Researcher: Which surface does this minibinder cover on its target, a MarR family transcriptional regulator from Exiguobacterium?

The target sequence: MTETNTNRAREMMQSFWRVQRVLIRLMHQTAQQNDLTLPQLHGLMMLNEQGAITQKELVQRTRMPKSTLSQSLDGLVEKGLIRRDINPDNRREVVLTIDQSGKRLIEEIERQEEGTEYQLNQILSRLDEDTYHHMITAHQHIADGLNEGLTDCEGVFRHD

The starting binder, 83 residues long: GLKEEVEEIIKELKELVESGEDKAKAFELSFKGFEKAEAWMFQLTEDYLRKGSKADLKEYRRKINEAVKAYYELSDLHIELLK

Modeller: It covers an arginine-rich helical face from R10 to Q32, and a patch including T37, P39 and several residues from M64 to S72. The binder's third helix runs along the face, while its second reaches the patch. Structures and binding changes alike are computed, not measured. Each round mutates the parent, meaning the best design so far.

Researcher: Does F42->T help or harm binding?

Modeller: It harms predicted binding. On the binder's second helix, F42 rests against the target's P39, M64, P65 and T68. Threonine is probably too small to span them, though the variant cannot be placed reliably. F42 stays.

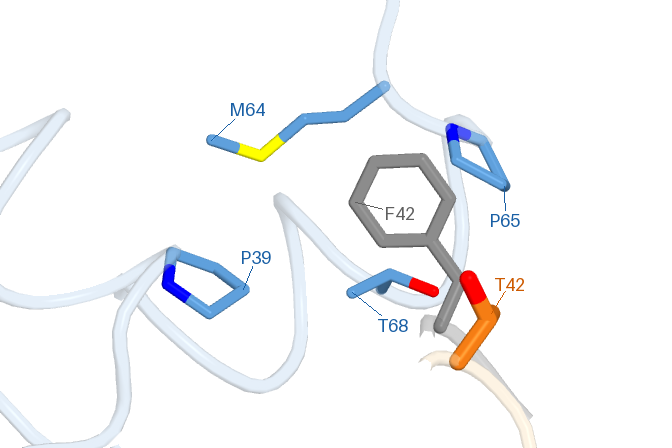
F42->T beside target P39, M64, P65 and T68, with the old side chain gray, the new one orange and target residues blue. Only one of the repeated predictions is pictured each time, with dashes for its possible hydrogen bonds; some don't hold up in repeat predictions, and the text doesn't count them.

Researcher: After I79->N, does the binder attach better?

Modeller: No, it is predicted to attach less well. I79, on the third helix, lies against target W17 and R18, and its backbone hydrogen-bonds to Q14. The variant's pose is uncertain, but polar asparagine may be a poor substitute for that hydrophobic packing. I79 stays.

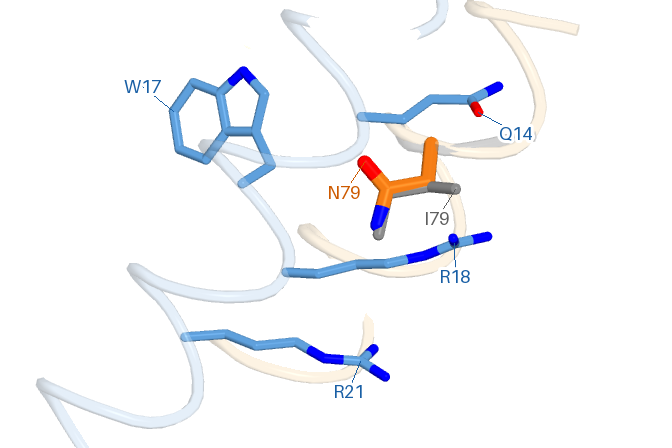
I79->N, laid onto the earlier design's pose, with target Q14, W17, R18 and R21.

Researcher: Is the F42->Y variant stronger or weaker than the parent?

Modeller: Stronger in the prediction, so it becomes the parent. Tyrosine keeps the aromatic ring and meets the same target residues, P39, M64, P65 and T68. The contacts do not reveal what its hydroxyl adds.

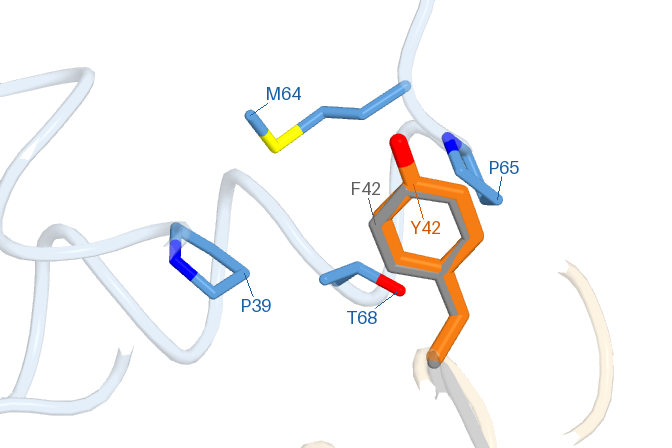
F42->Y with target P39, M64, P65 and T68.

Researcher: Tell me whether S75->D helps or harms.

Modeller: It harms predicted binding greatly, and is dropped. S75, on the third helix, sits against target R21. An acid might seem a natural partner for arginine, but no dependable pose emerges. Perhaps there is too little room for a carboxylate.

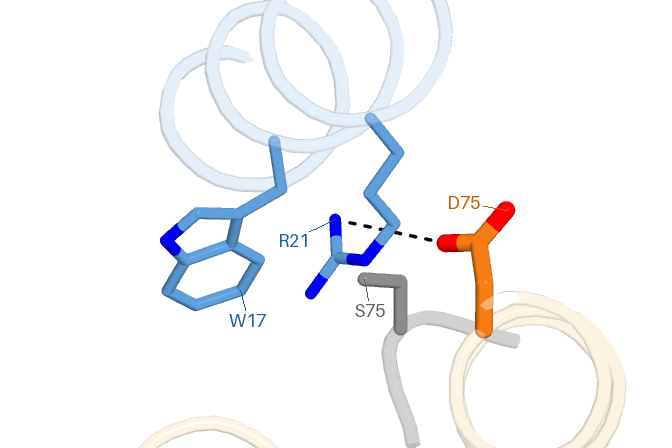
S75->D with target W17 and R21.

Researcher: Does the binder attach better with S75->E?

Modeller: No, far less well, as modelled. Glutamate has more reach than aspartate, yet its placement is also unresolved. Both results suggest that this spot against target R21 suits something small and uncharged. Serine remains.

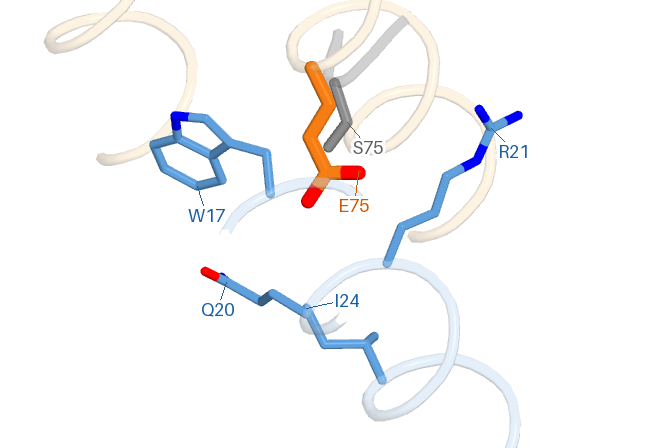
S75->E with target W17, Q20, R21 and I24.

Researcher: Does Y72->E make a stronger or weaker binder?

Modeller: Stronger, by prediction. In the parent, this third-helix tyrosine leans on target R21. Glutamate lies against both R21 and R25 and forms a salt bridge with R25, so complementary charge is the likely benefit. Binder D76 also gains packing against R21, while binder I79 loses it. E72 is carried forward.

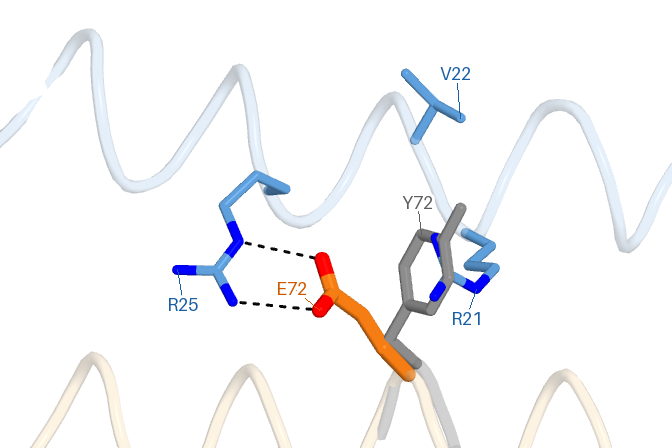
Y72->E with target R21, V22 and R25.

Researcher: Does E72->D help or harm?

Modeller: It harms computed binding. Aspartate forms salt bridges with target R21 and R25 but loses glutamate's packing against both, and binder D76 stops packing against R21. Glutamate's extra methylene seems to supply a fit that charge alone cannot, and E72 stays.

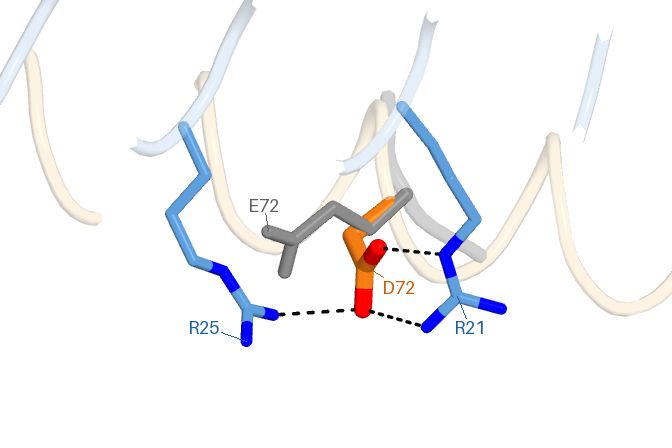
E72->D with target R21 and R25.

Researcher: After D76->A, is attachment better?

Modeller: No, it is expected to be poorer. D76, on the third helix, nestles against target R21 and forms a salt bridge with it. Alanine has no charge and only grazes R21, which probably explains the loss. Binder L49 also loses contact with target S72. D76 is retained.

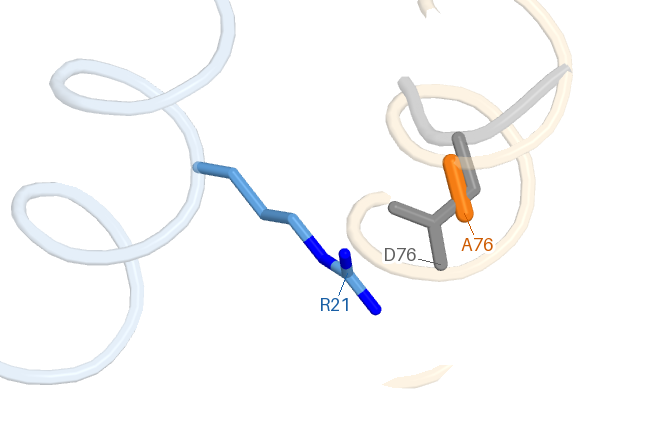
D76->A with target R21.

Researcher: Is the L82->Q variant stronger or weaker?

Modeller: Weaker, as predicted, so leucine stays. Near the third helix's end, L82 packs against target M13 and Q14, with a backbone hydrogen bond to Q14. Glutamine merely brushes R10, Q14 and W17, and binder E72 loses its packing against target R25. A hydrophobic side chain apparently fits better beside the methionine.

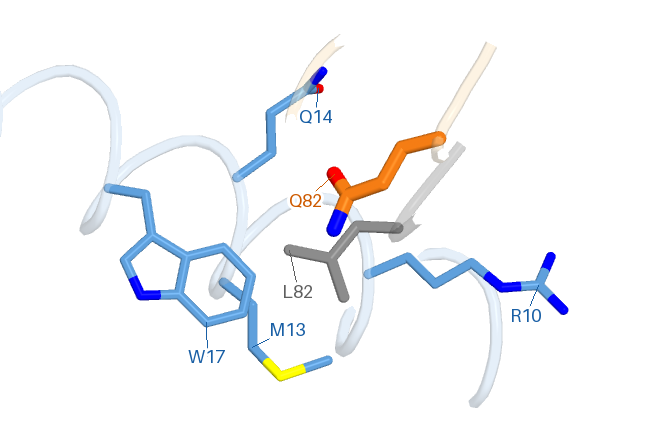
L82->Q with target R10, M13, Q14 and W17.

Researcher: Tell me whether D56->S helps or harms.

Modeller: Neither, really, in the prediction. This position lies in a binder loop, where neither side chain keeps any lasting contact with the target. The parent is unchanged.

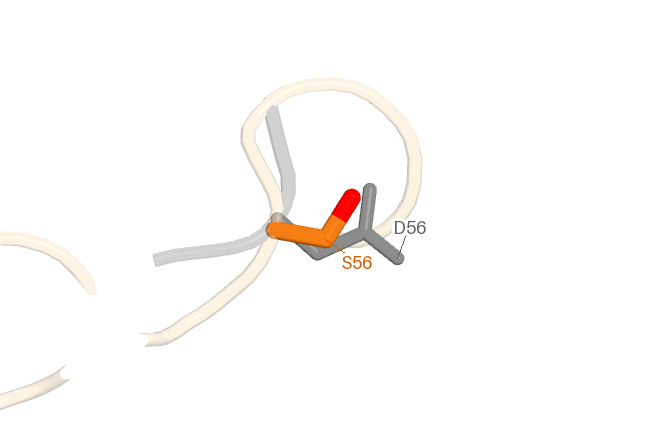
D56->S, with no target residue close enough to draw.

Researcher: Does the binder attach better after K69->T?

Modeller: Yes, it is predicted to attach better. K69, on the third helix, hardly meets target R25, whereas threonine hydrogen-bonds to it. Removing a positive charge near the arginine may also contribute. T69 joins the parent.

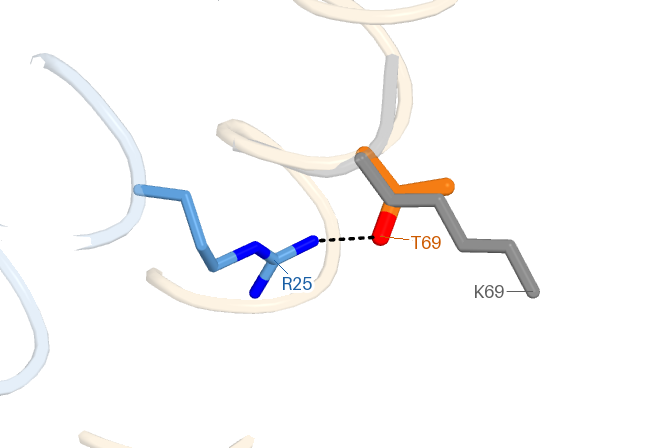
K69->T with target R25.

Researcher: Is M41->F stronger or weaker than that parent?

Modeller: Neither, its computed binding is about on par. On the second helix, methionine only skims target H28, while phenylalanine settles against it. The added ring contact brings no evident benefit, so M41 stays.

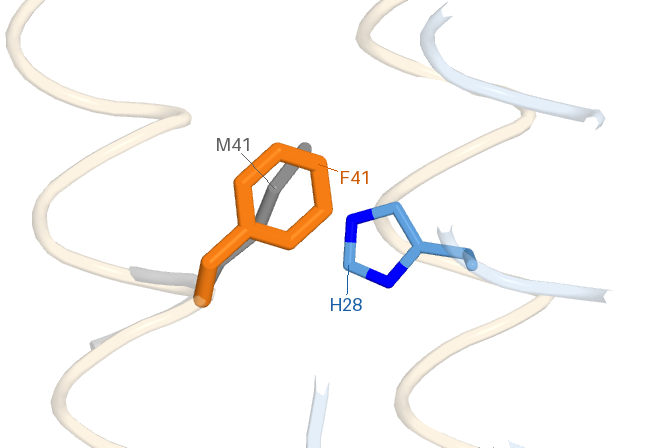
M41->F with target H28.

Researcher: Does Y48->R help or harm?

Modeller: Neither, as modelled. Both side chains rest on target T37 from the second helix. Arginine adds a hydrogen bond to the backbone of target D35, but binder Y60 loses its contact with T37. These changes may offset each other, and Y48 remains.

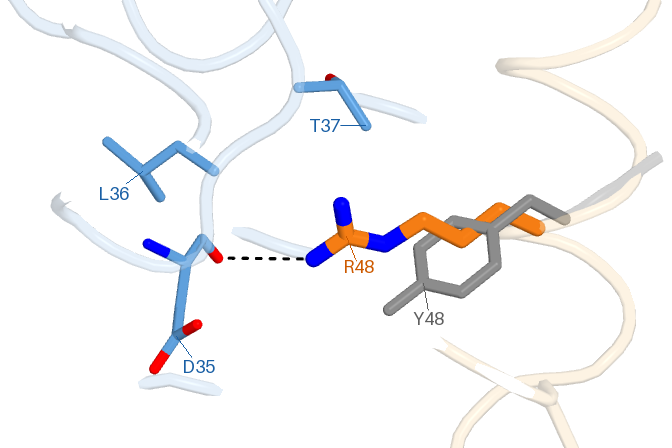
Y48->R with target D35, L36 and T37.

Researcher: With T45->D, does the binder attach better?

Modeller: Yes, predicted attachment improves, and D45 is carried forward. This second-helix position sits against target T37 and P39 before and after, while binder Y60 loses its packing against T37. Those contacts leave the gain unexplained.

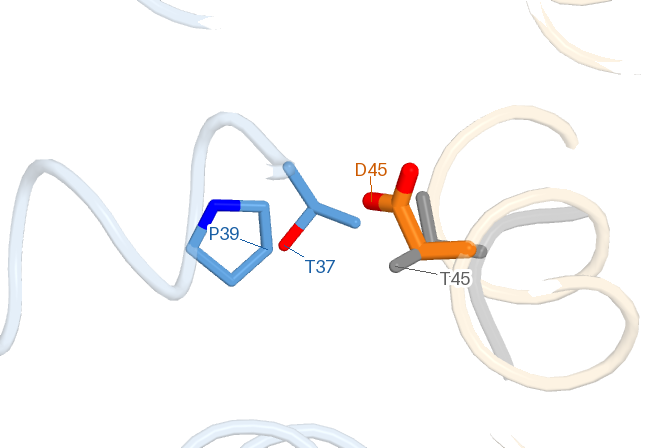
T45->D with target T37 and P39.

Researcher: Is the D45->I variant stronger or weaker?

Modeller: Weaker, by prediction. Isoleucine still meets target T37 and P39, but binder Y42 loses contact with P39. The bulkier, branched side chain may disturb its neighbour one helical turn away. D45 stays.

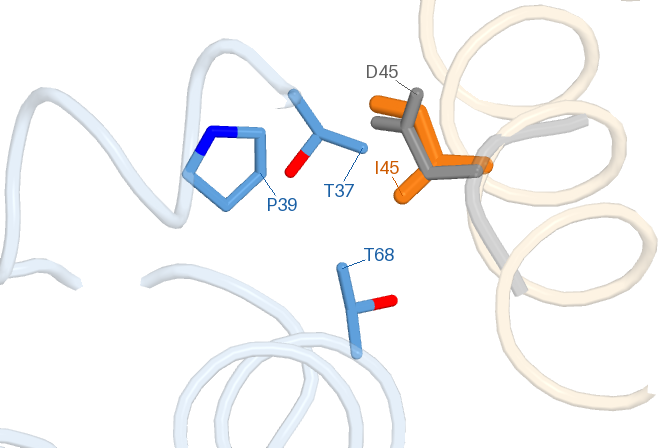
D45->I with target T37, P39 and T68.

Researcher: Does E46->H help or harm?

Modeller: It harms modelled binding. From the second helix, E46 hydrogen-bonds to target S67 and T68, including the T68 backbone, and packs against both and Q71. Histidine packs and hydrogen-bonds only with Q71, and binder Y71 loses its hydrogen bond to target Q20. A flexible carboxylate probably suits that cluster of donors better, so E46 remains.

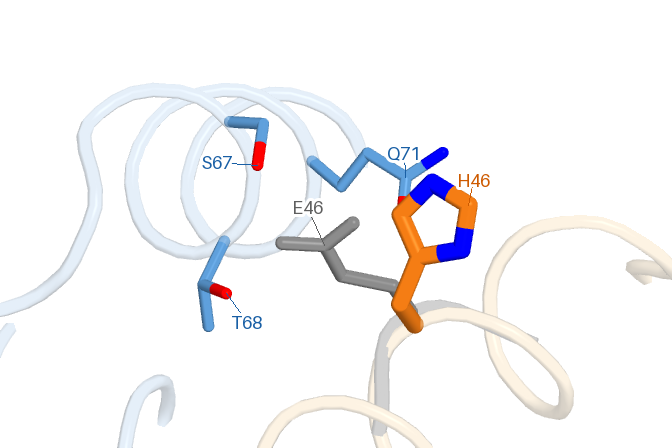
E46->H with target S67, T68 and Q71.

Researcher: After Y42->F, is attachment better?

Modeller: No, it is predicted to be about as before, and Y42 stays. Either ring covers target P39, M64, P65 and T68. Tyrosine's advantage in the earlier round does not recur in this parent, suggesting that the ring matters more than the hydroxyl.

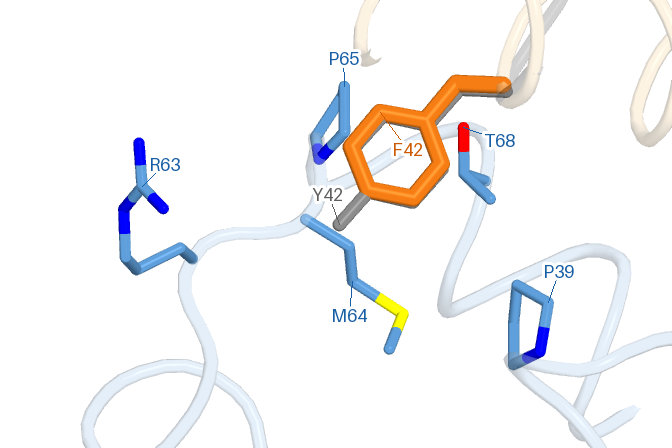
Y42->F with target P39, R63, M64, P65 and T68.

Researcher: Which design ranks best overall?

Modeller: The one combining F42->Y, T45->D, K69->T and Y72->E. It is predicted to bind far better than the start, with a confidently modelled interface.

Its sequence: GLKEEVEEIIKELKELVESGEDKAKAFELSFKGFEKAEAWMYQLDEDYLRKGSKADLKEYRRKINEAVTAYEELSDLHIELLK

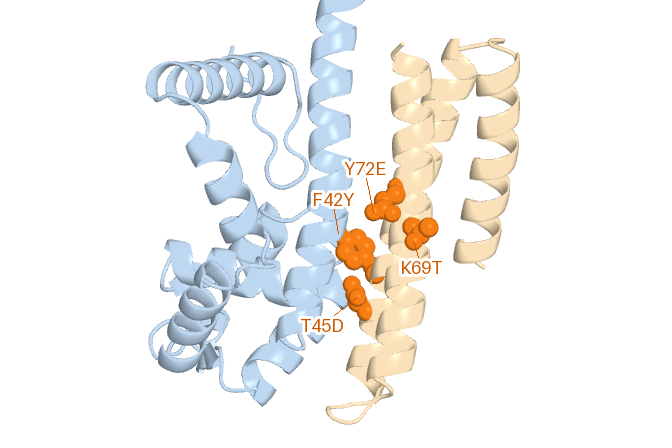
The final complex, with the target pale blue, the binder pale orange and side chains that differ from the start as orange spheres.

Researcher: What does this target want from a binder?

Modeller: Along its helical face, the predictions favor well-placed partners for target R21 and R25: glutamate at binder position 72, aspartate at 76 and a hydrogen-bonding threonine at 69. They also favor small, neutral serine at 75, and hydrophobic I79 and L82 near target W17 and M13.

On the neighbouring patch, they favor an aromatic ring at binder position 42, aspartate at 45 and glutamate at 46. Binder F34 and H78 also meet target W17, and binder R61 pairs with target D35, though no round tests them.

The predictions argue most strongly against acids at binder position 75, despite the nearby arginine. They also discourage shortening E72, removing D76's charge, putting polar amides at 79 or 82, losing the ring at 42, and placing isoleucine at 45 or histidine at 46.